Engineer: The target is a cyanobacterial phosphatase, and the site mixes greasy side chains with charged ones and exposed loop backbone. How does a helical minibinder cover the greasy parts without leaving polar groups buried and unpaired?

Target sequence: MTQIKDFLQISDSISTAGQPTTREFLAIKDSGHQTVINLALIDSPGALTDESQIVQALGLDYVHIPVQWEAPRPQDALRFFEVMNQHQDETIFIHCAANKRVAAFVFLYRVLCLGDDRALALAALHQIWEPNPVWQRFINAMLQEFYPRKAPSF

Starting binder: MNEEAREILEFLRRLFRFFLSAQHEYQRRRKRRSSRRSSRRSGSSREERQFRRLHAMFAFLFAIYERFIEALEAASR

A model of the two together, with the target as the first chain:
Amino acid sequence: MTQIKDFLQISDSISTAGQPTTREFLAIKDSGHQTVINLALIDSPGALTDESQIVQALGLDYVHIPVQWEAPRPQDALRFFEVMNQHQDETIFIHCAANKRVAAFVFLYRVLCLGDDRALALAALHQIWEPNPVWQRFINAMLQEFYPRKAPSF
Amino acid sequence: MNEEAREILEFLRRLFRFFLSAQHEYQRRRKRRSSRRSSRRSGSSREERQFRRLHAMFAFLFAIYERFIEALEAASR
């Protein structure tokens, strides 16, 4: 598992990476993962055109959320949060081409949804990359719009 | 995109902020209990039902949001 391109384990239940090979999906299955989430475009470098078929043939759930490298959108992140929530009791493997899109989305999920410590979540993101201006603006906009305000008394 | 569509998008995003805030608080409370090895089952069952309702509302809200975005994209073609 750790030999997969740009691999980083976030928690006991969340692993992230760049594009796995066909054989590496066997290792993902054998490590106990139940759901694979792919954030890469179909035409991304190294993309497997039959990835959905490979993953589903191994008995894993497969979710594809294609995220534009040059223009990540709020609805992409909100979809990702919904999928993560749906599978929150599972062991989940999340990948794109080089883990950069995934690292940004997982950072947002940890801070906005899980309430994880921001400094620790940021450190994990920075193990993969320091976001370029497009992605930094996207992250900042998501935090500014969706970071919890003072909790209402419901 | 016209002004009415922008206002609807902003309203839907405010609803998402509300649900994300509720989820954030639930997850903080959940982590705190796990750390303390606190009592489970009775309190956990009620909180589990509340969280499942939040999840269902989030999923429903996202379905509405997604269809609205698709309609806007279709209208701009």

Analyst: The structures and binding effects discussed here are computed estimates, and only experiments could confirm them. The binder's first helix runs past target L78 and F146 to the loop around G115, while its second lies along the target helix bearing E82. Each mutant is compared with the working design, the best one so far.

Engineer: What comes of H24Y in the first helix together with E73A in the second?

Analyst: Predicted affinity is about the same, so the starting binder remains the working design. Tyrosine still lies against target G115 and P148 but lacks the histidine's hydrogen bond to the V111 backbone. Alanine gives up a salt bridge to target R73. Neither bond seems essential here, though the replacements could mask each other's effects.

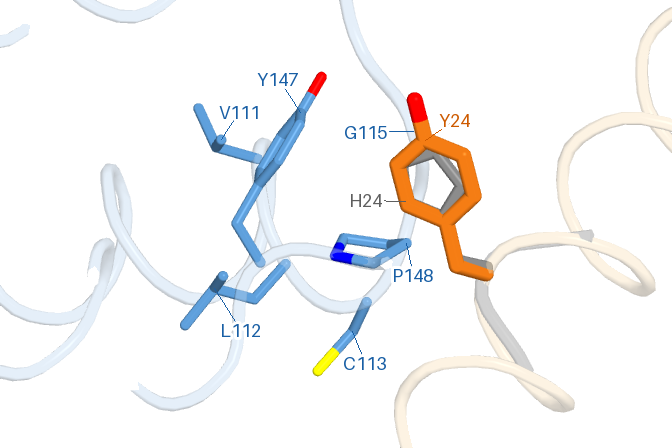
H24Y near target V111, G115 and P148, with the old side chain gray, the new one orange and target residues blue. Each close-up shows one of several predicted models, with close polar atoms joined by dashes; the description keeps to bonds found in a majority of the models.

Engineer: And R17M, in the first helix?

Analyst: Predicted affinity falls sharply. The arginine hydrogen-bonds to the backbone of target E145 and rests against F146 and R149. Methionine offers a flexible chain with no hydrogen-bond donor, which may be the trouble, but the mutant has no reliable modelled placement to inspect.

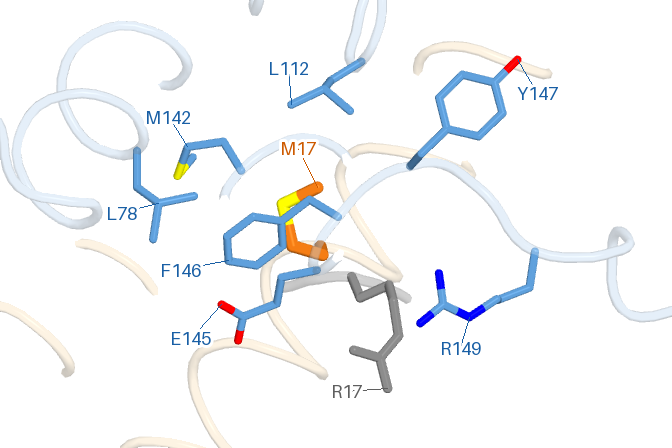
R17M laid onto the earlier design's pose, near target E145, F146 and R149.

Engineer: What about R17H?

Analyst: That leaves predicted affinity essentially level, and it is not carried forward. Histidine keeps the bond to the target's E145 backbone, adds one to the Y147 backbone and still touches F146 and R149. A suitably placed donor may matter more here than a full positive charge.

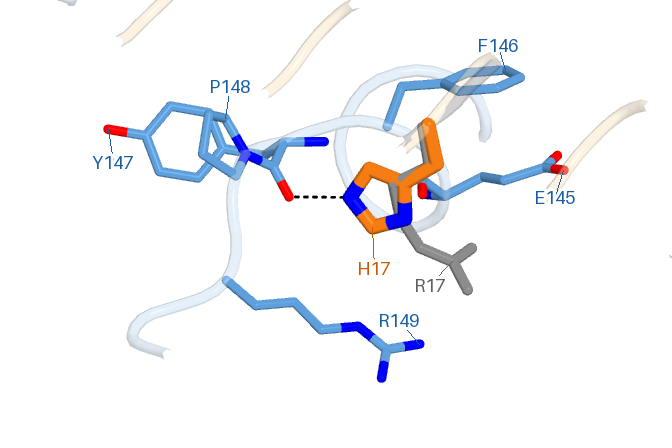
R17H beside target E145, F146, Y147 and R149.

Engineer: How does A59S fare in the second helix?

Analyst: It is expected to help, and it joins the working design. Alanine merely touches target E82, whereas serine keeps that contact and hydrogen-bonds to it. The small hydroxyl plausibly gives the carboxylate a partner without crowding it. Binder L20 also picks up target C113 and P148, while the salt bridge from binder E73 disappears.

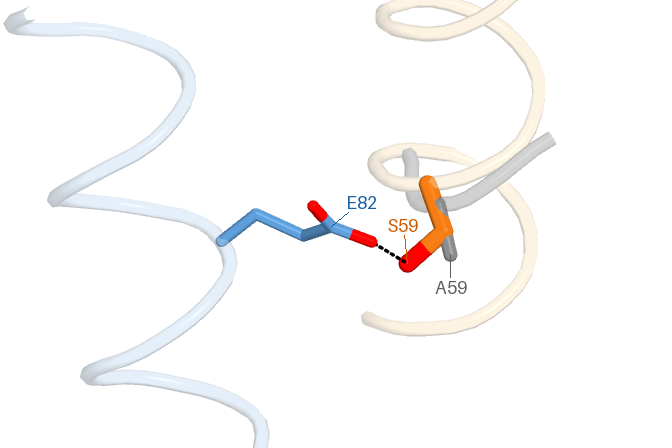
A59S next to target E82.

Engineer: What does Q23A do in the first helix?

Analyst: It is expected to hurt badly. The glutamine hydrogen-bonds to target N85 and lies against C113. Alanine has neither the reach nor the amide for those jobs, a likely reason why this complex cannot be modelled with confidence.

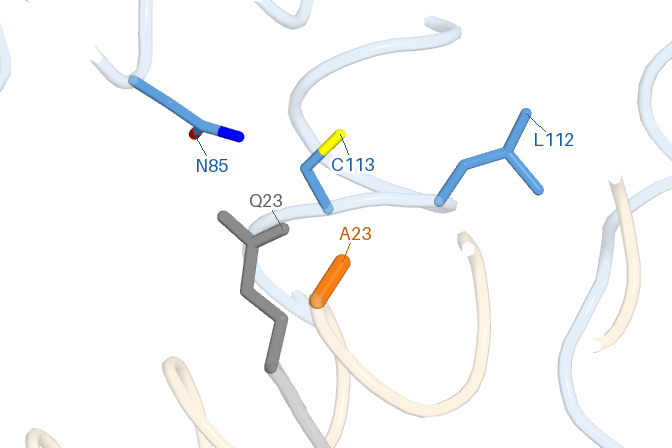
Q23A laid onto the earlier design's pose, near target N85, L112 and C113.

Engineer: Suppose R17H is paired with F58E in the second helix.

Analyst: Predicted affinity falls steeply, and the binder's position becomes uncertain. Binder F58 normally sits against target F81 and E82, so glutamate would remove an aromatic contact and bring acid close to acid. Since R17H alone was tolerated, suspicion rests on F58E, but that was before A59S, so the blame is not settled.

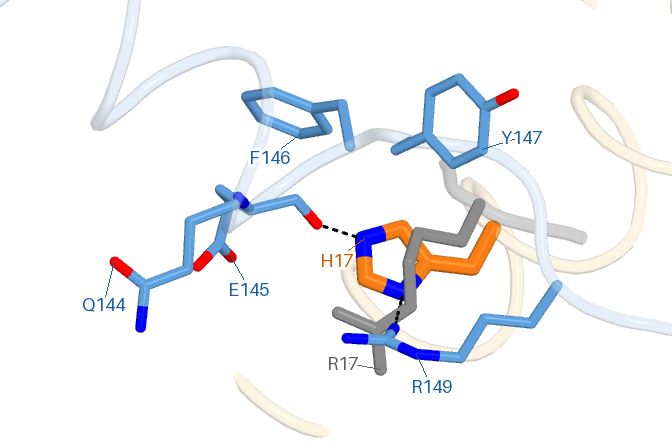
R17H, from the mutant also carrying F58E, near target E145, F146 and R149.

Engineer: And H24D with F62D, one on each helix?

Analyst: Together they are expected to hurt severely, and no trustworthy arrangement emerges. Binder H24 bonds to the backbone of target V111 and L112, while F62 covers Q75, L78 and R79. Aspartate is a poor partner for backbone carbonyls and a poor cover for leucine, so either replacement could be responsible.

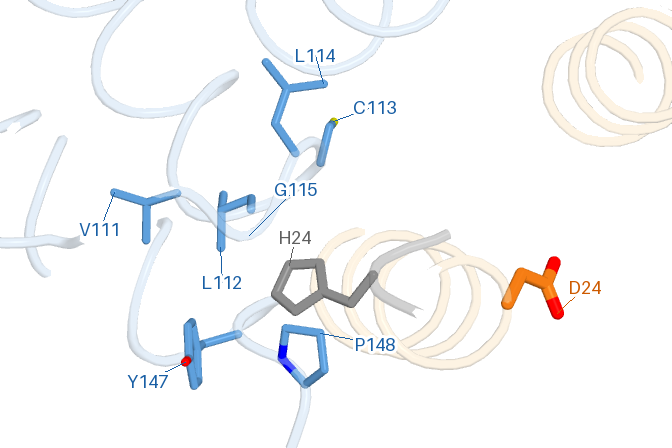
H24D laid onto the earlier design's pose, near target V111, L112, G115 and P148.

Engineer: How does R17N compare with the arginine?

Analyst: Predicted affinity falls a long way. Asparagine only grazes the target stretch from E145 to R149, and the backbone hydrogen bond is gone. It can donate such bonds, but seemingly cannot reach or aim as arginine and histidine do. Binder Y26 also loses its bond to target Q88.

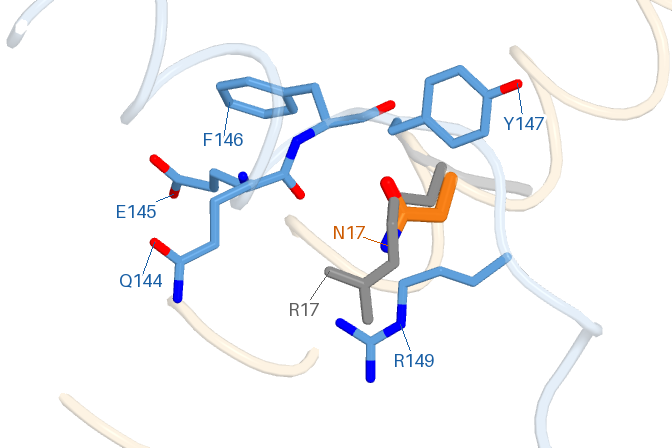
R17N facing target E145, F146, Y147 and R149.

Engineer: What happens with F16Q in the first helix?

Analyst: There is a large fall in predicted affinity, with no dependable docking geometry. The phenylalanine lies against target L78 and F146. An amide there would presumably give up water without finding a polar partner, while covering that greasy surface less well.

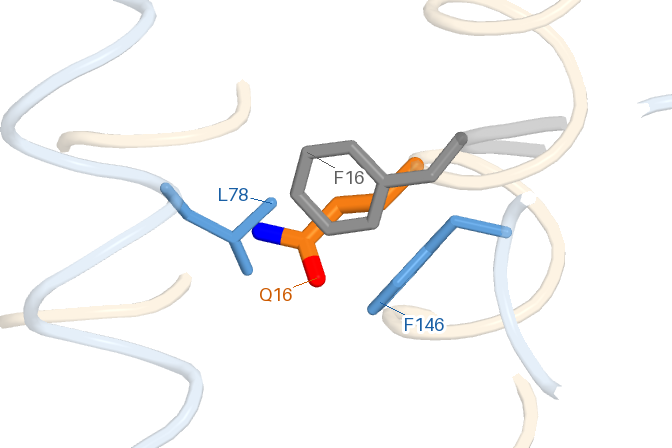
F16Q beside target L78 and F146.

Engineer: And Q27E, further along that helix?

Analyst: It is expected to hurt. Both side chains touch target L114, so the local contacts do not explain the result. Elsewhere, binder L20 loses target C113 and P148, and binder R17 packs less against E145. A negative charge beside the leucine may be unwelcome, but that is conjecture.

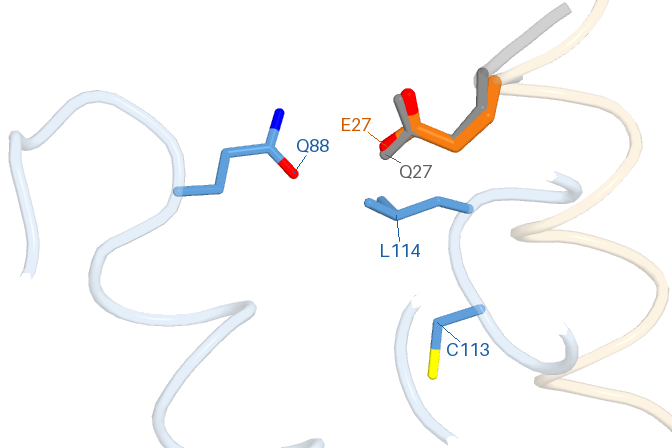
Q27E near target Q88, C113 and L114.

Engineer: What does the model make of Q23D?

Analyst: Predicted affinity falls heavily, and the binder finds no convincing seat. Aspartate is shorter than glutamine, charged and unable to donate a hydrogen bond. Taken with the alanine result, this suggests that meeting target N85 and C113 takes the length or neutral amide of glutamine, and that polarity alone is not enough.

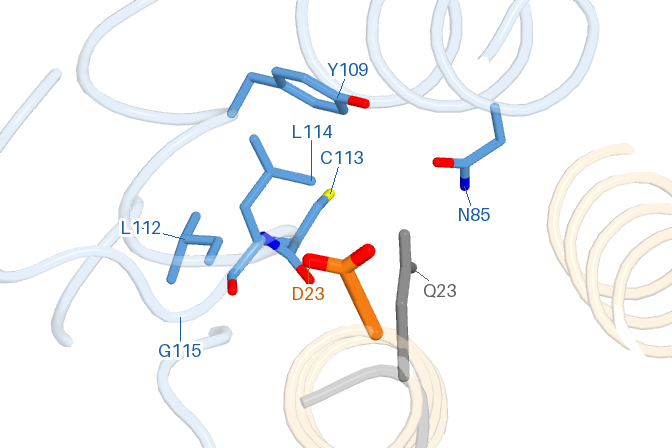
Q23D laid onto the earlier design's pose, near target N85, C113 and L114.

Engineer: What about R13N and R17Y, a helical turn apart?

Analyst: The pair is expected to hurt greatly. Asparagine keeps the arginine's contact with target F146 but trades E145 for L78. Tyrosine contacts target L78, L112 and F146, bonding to the backbone of L112 instead of E145. Binder H24 loses its own bond to L112, and L20 loses C113 and P148. The new contacts may come at the neighbours' expense, though the two replacements cannot be judged separately.

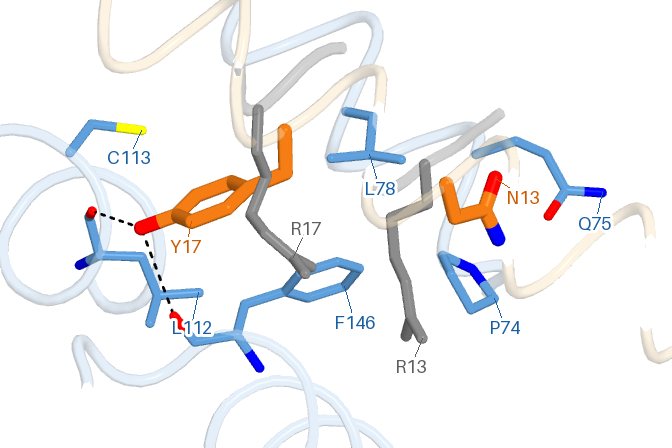
R17Y and R13N, with the old binder laid onto the new pose, near target L78, L112 and F146.

Engineer: How does F62L do in the second helix?

Analyst: Predicted affinity rises, and the working design now carries F62L with A59S. Leucine keeps target L78 and R79 and touches E82 in place of Q75. Salt bridges also appear from binder R17 to target E145 and from binder R52 to target D89, and binder Q27 bonds to Q88. Perhaps the smaller hydrophobic side chain lets both helices settle more comfortably.

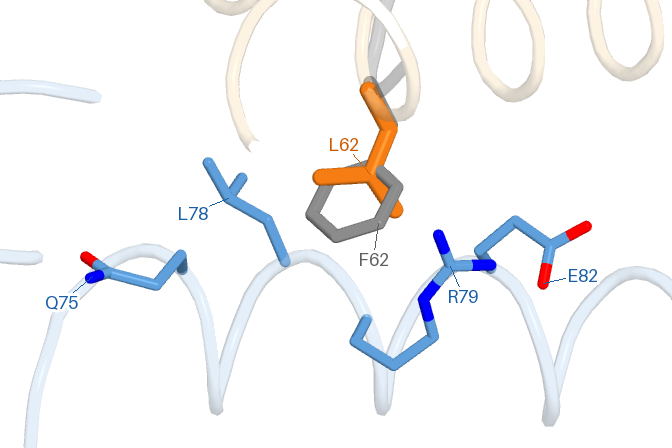
F62L among target Q75, L78, R79 and E82.

Engineer: And Q27H?

Analyst: No real change in affinity is predicted, so glutamine stays. Histidine retains target L114 and hydrogen-bonds to N85 instead of Q88, while binder R30 takes up a bond to Q88. Given the glutamate result, this position seems to prefer a neutral polar group, with some freedom in its partner.

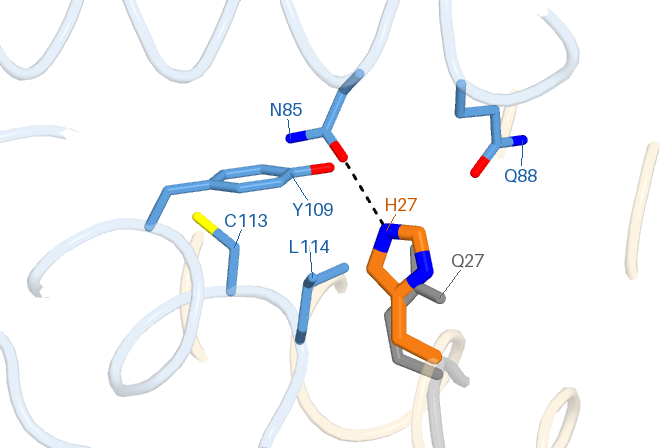
Q27H near target N85, Q88 and L114.

Engineer: What does reversing a charge with R17E do?

Analyst: Predicted affinity falls. Glutamate keeps target F146 and turns the like-charge approach to R149 into a salt bridge. However, it forfeits both the salt bridge and the backbone hydrogen bond to target E145. Those apparently count for more than pairing with R149.

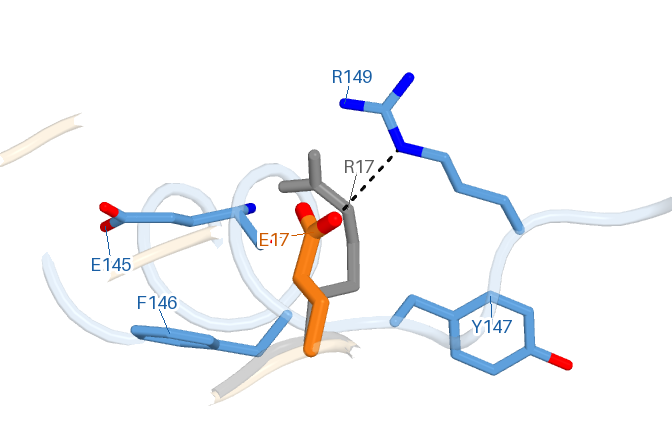
R17E near target E145, F146 and R149.

Engineer: What follows from R30Y in the first helix with H55F in the second?

Analyst: They are expected to hurt substantially. Tyrosine finds no stable contact where arginine had a salt bridge to target D89. Phenylalanine keeps target N85 but exchanges the histidine's E82 and Q86 contacts for C113. The binder shifts, and its Y26 and Q27 lose their bonds to target Q88, as K31 does to the L114 backbone. Lost charge, added bulk or both could be disturbing this polar edge.

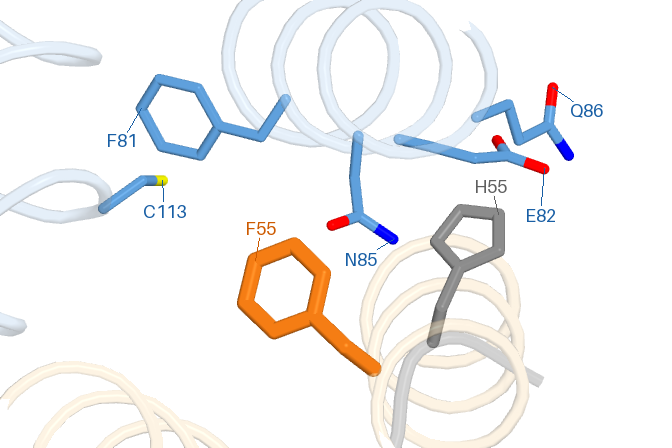
H55F, from the mutant also carrying R30Y, near target E82, N85, Q86 and C113.

Engineer: And L20F in the first helix with H55T in the second?

Analyst: Predicted affinity rises, and both enter the working design. The leucine touched only target F146, whereas phenylalanine also reaches L78, F81, L112, C113 and P148. Threonine just brushes target N85 and Q86, where histidine sat more fully. The salt bridge to target E145 passes from binder R17 to R13. Filling the hydrophobic hollow is an appealing explanation, but neither replacement appears alone, so the credit belongs to the pair.

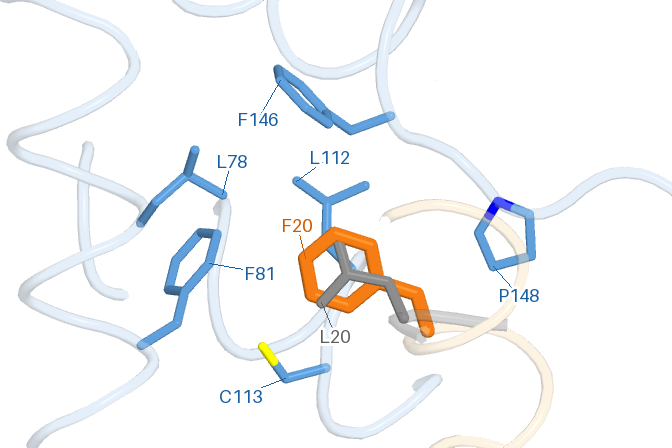
L20F surrounded by target L78, F81, L112, C113, F146 and P148.

Engineer: Which design is best overall?

Analyst: The one with L20F, H55T, A59S and F62L. Its predicted affinity is far above the starting binder's, and its interface is modelled with confidence.

Final binder: MNEEAREILEFLRRLFRFFFSAQHEYQRRRKRRSSRRSSRRSGSSREERQFRRLTAMFSFLLAIYERFIEALEAASR

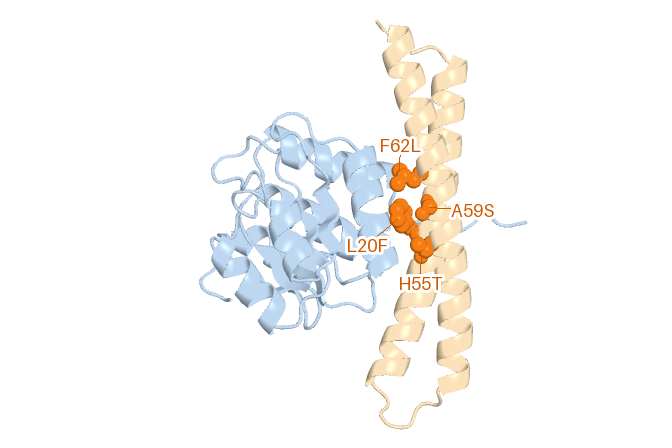
The final complex, with the target pale blue, the binder pale orange and side chains that differ from the start as orange spheres.

Engineer: So what does this target want from a binder?

Analyst: The predictions favor a hydrophobic centre around target L78, F81 and F146, covered by binder F16, F20, F58 and L62. Leucine does better than phenylalanine at 62, and phenylalanine at 20 is supported in company with threonine at 55.

Around that centre, they favor well-placed polar groups on the binder: arginine, or possibly histidine, at 17 for the target's E145 backbone, glutamine at 23 for N85, a neutral polar residue at 27, and serine at 59 for E82. Binder H24 meets the loop backbone, though tyrosine seems tolerated. Binder R13, R30 and K31 pair with target E145, D89 and D116, but their individual worth is unresolved.

The predictions argue against making binder position 16 polar, shortening 23, placing acids at 17, 23 or 27, or giving up the bond from 17 to the E145 backbone. Acids at 24, 58 and 62 and aromatics at 30 and 55 also look risky, although that evidence comes only from paired replacements.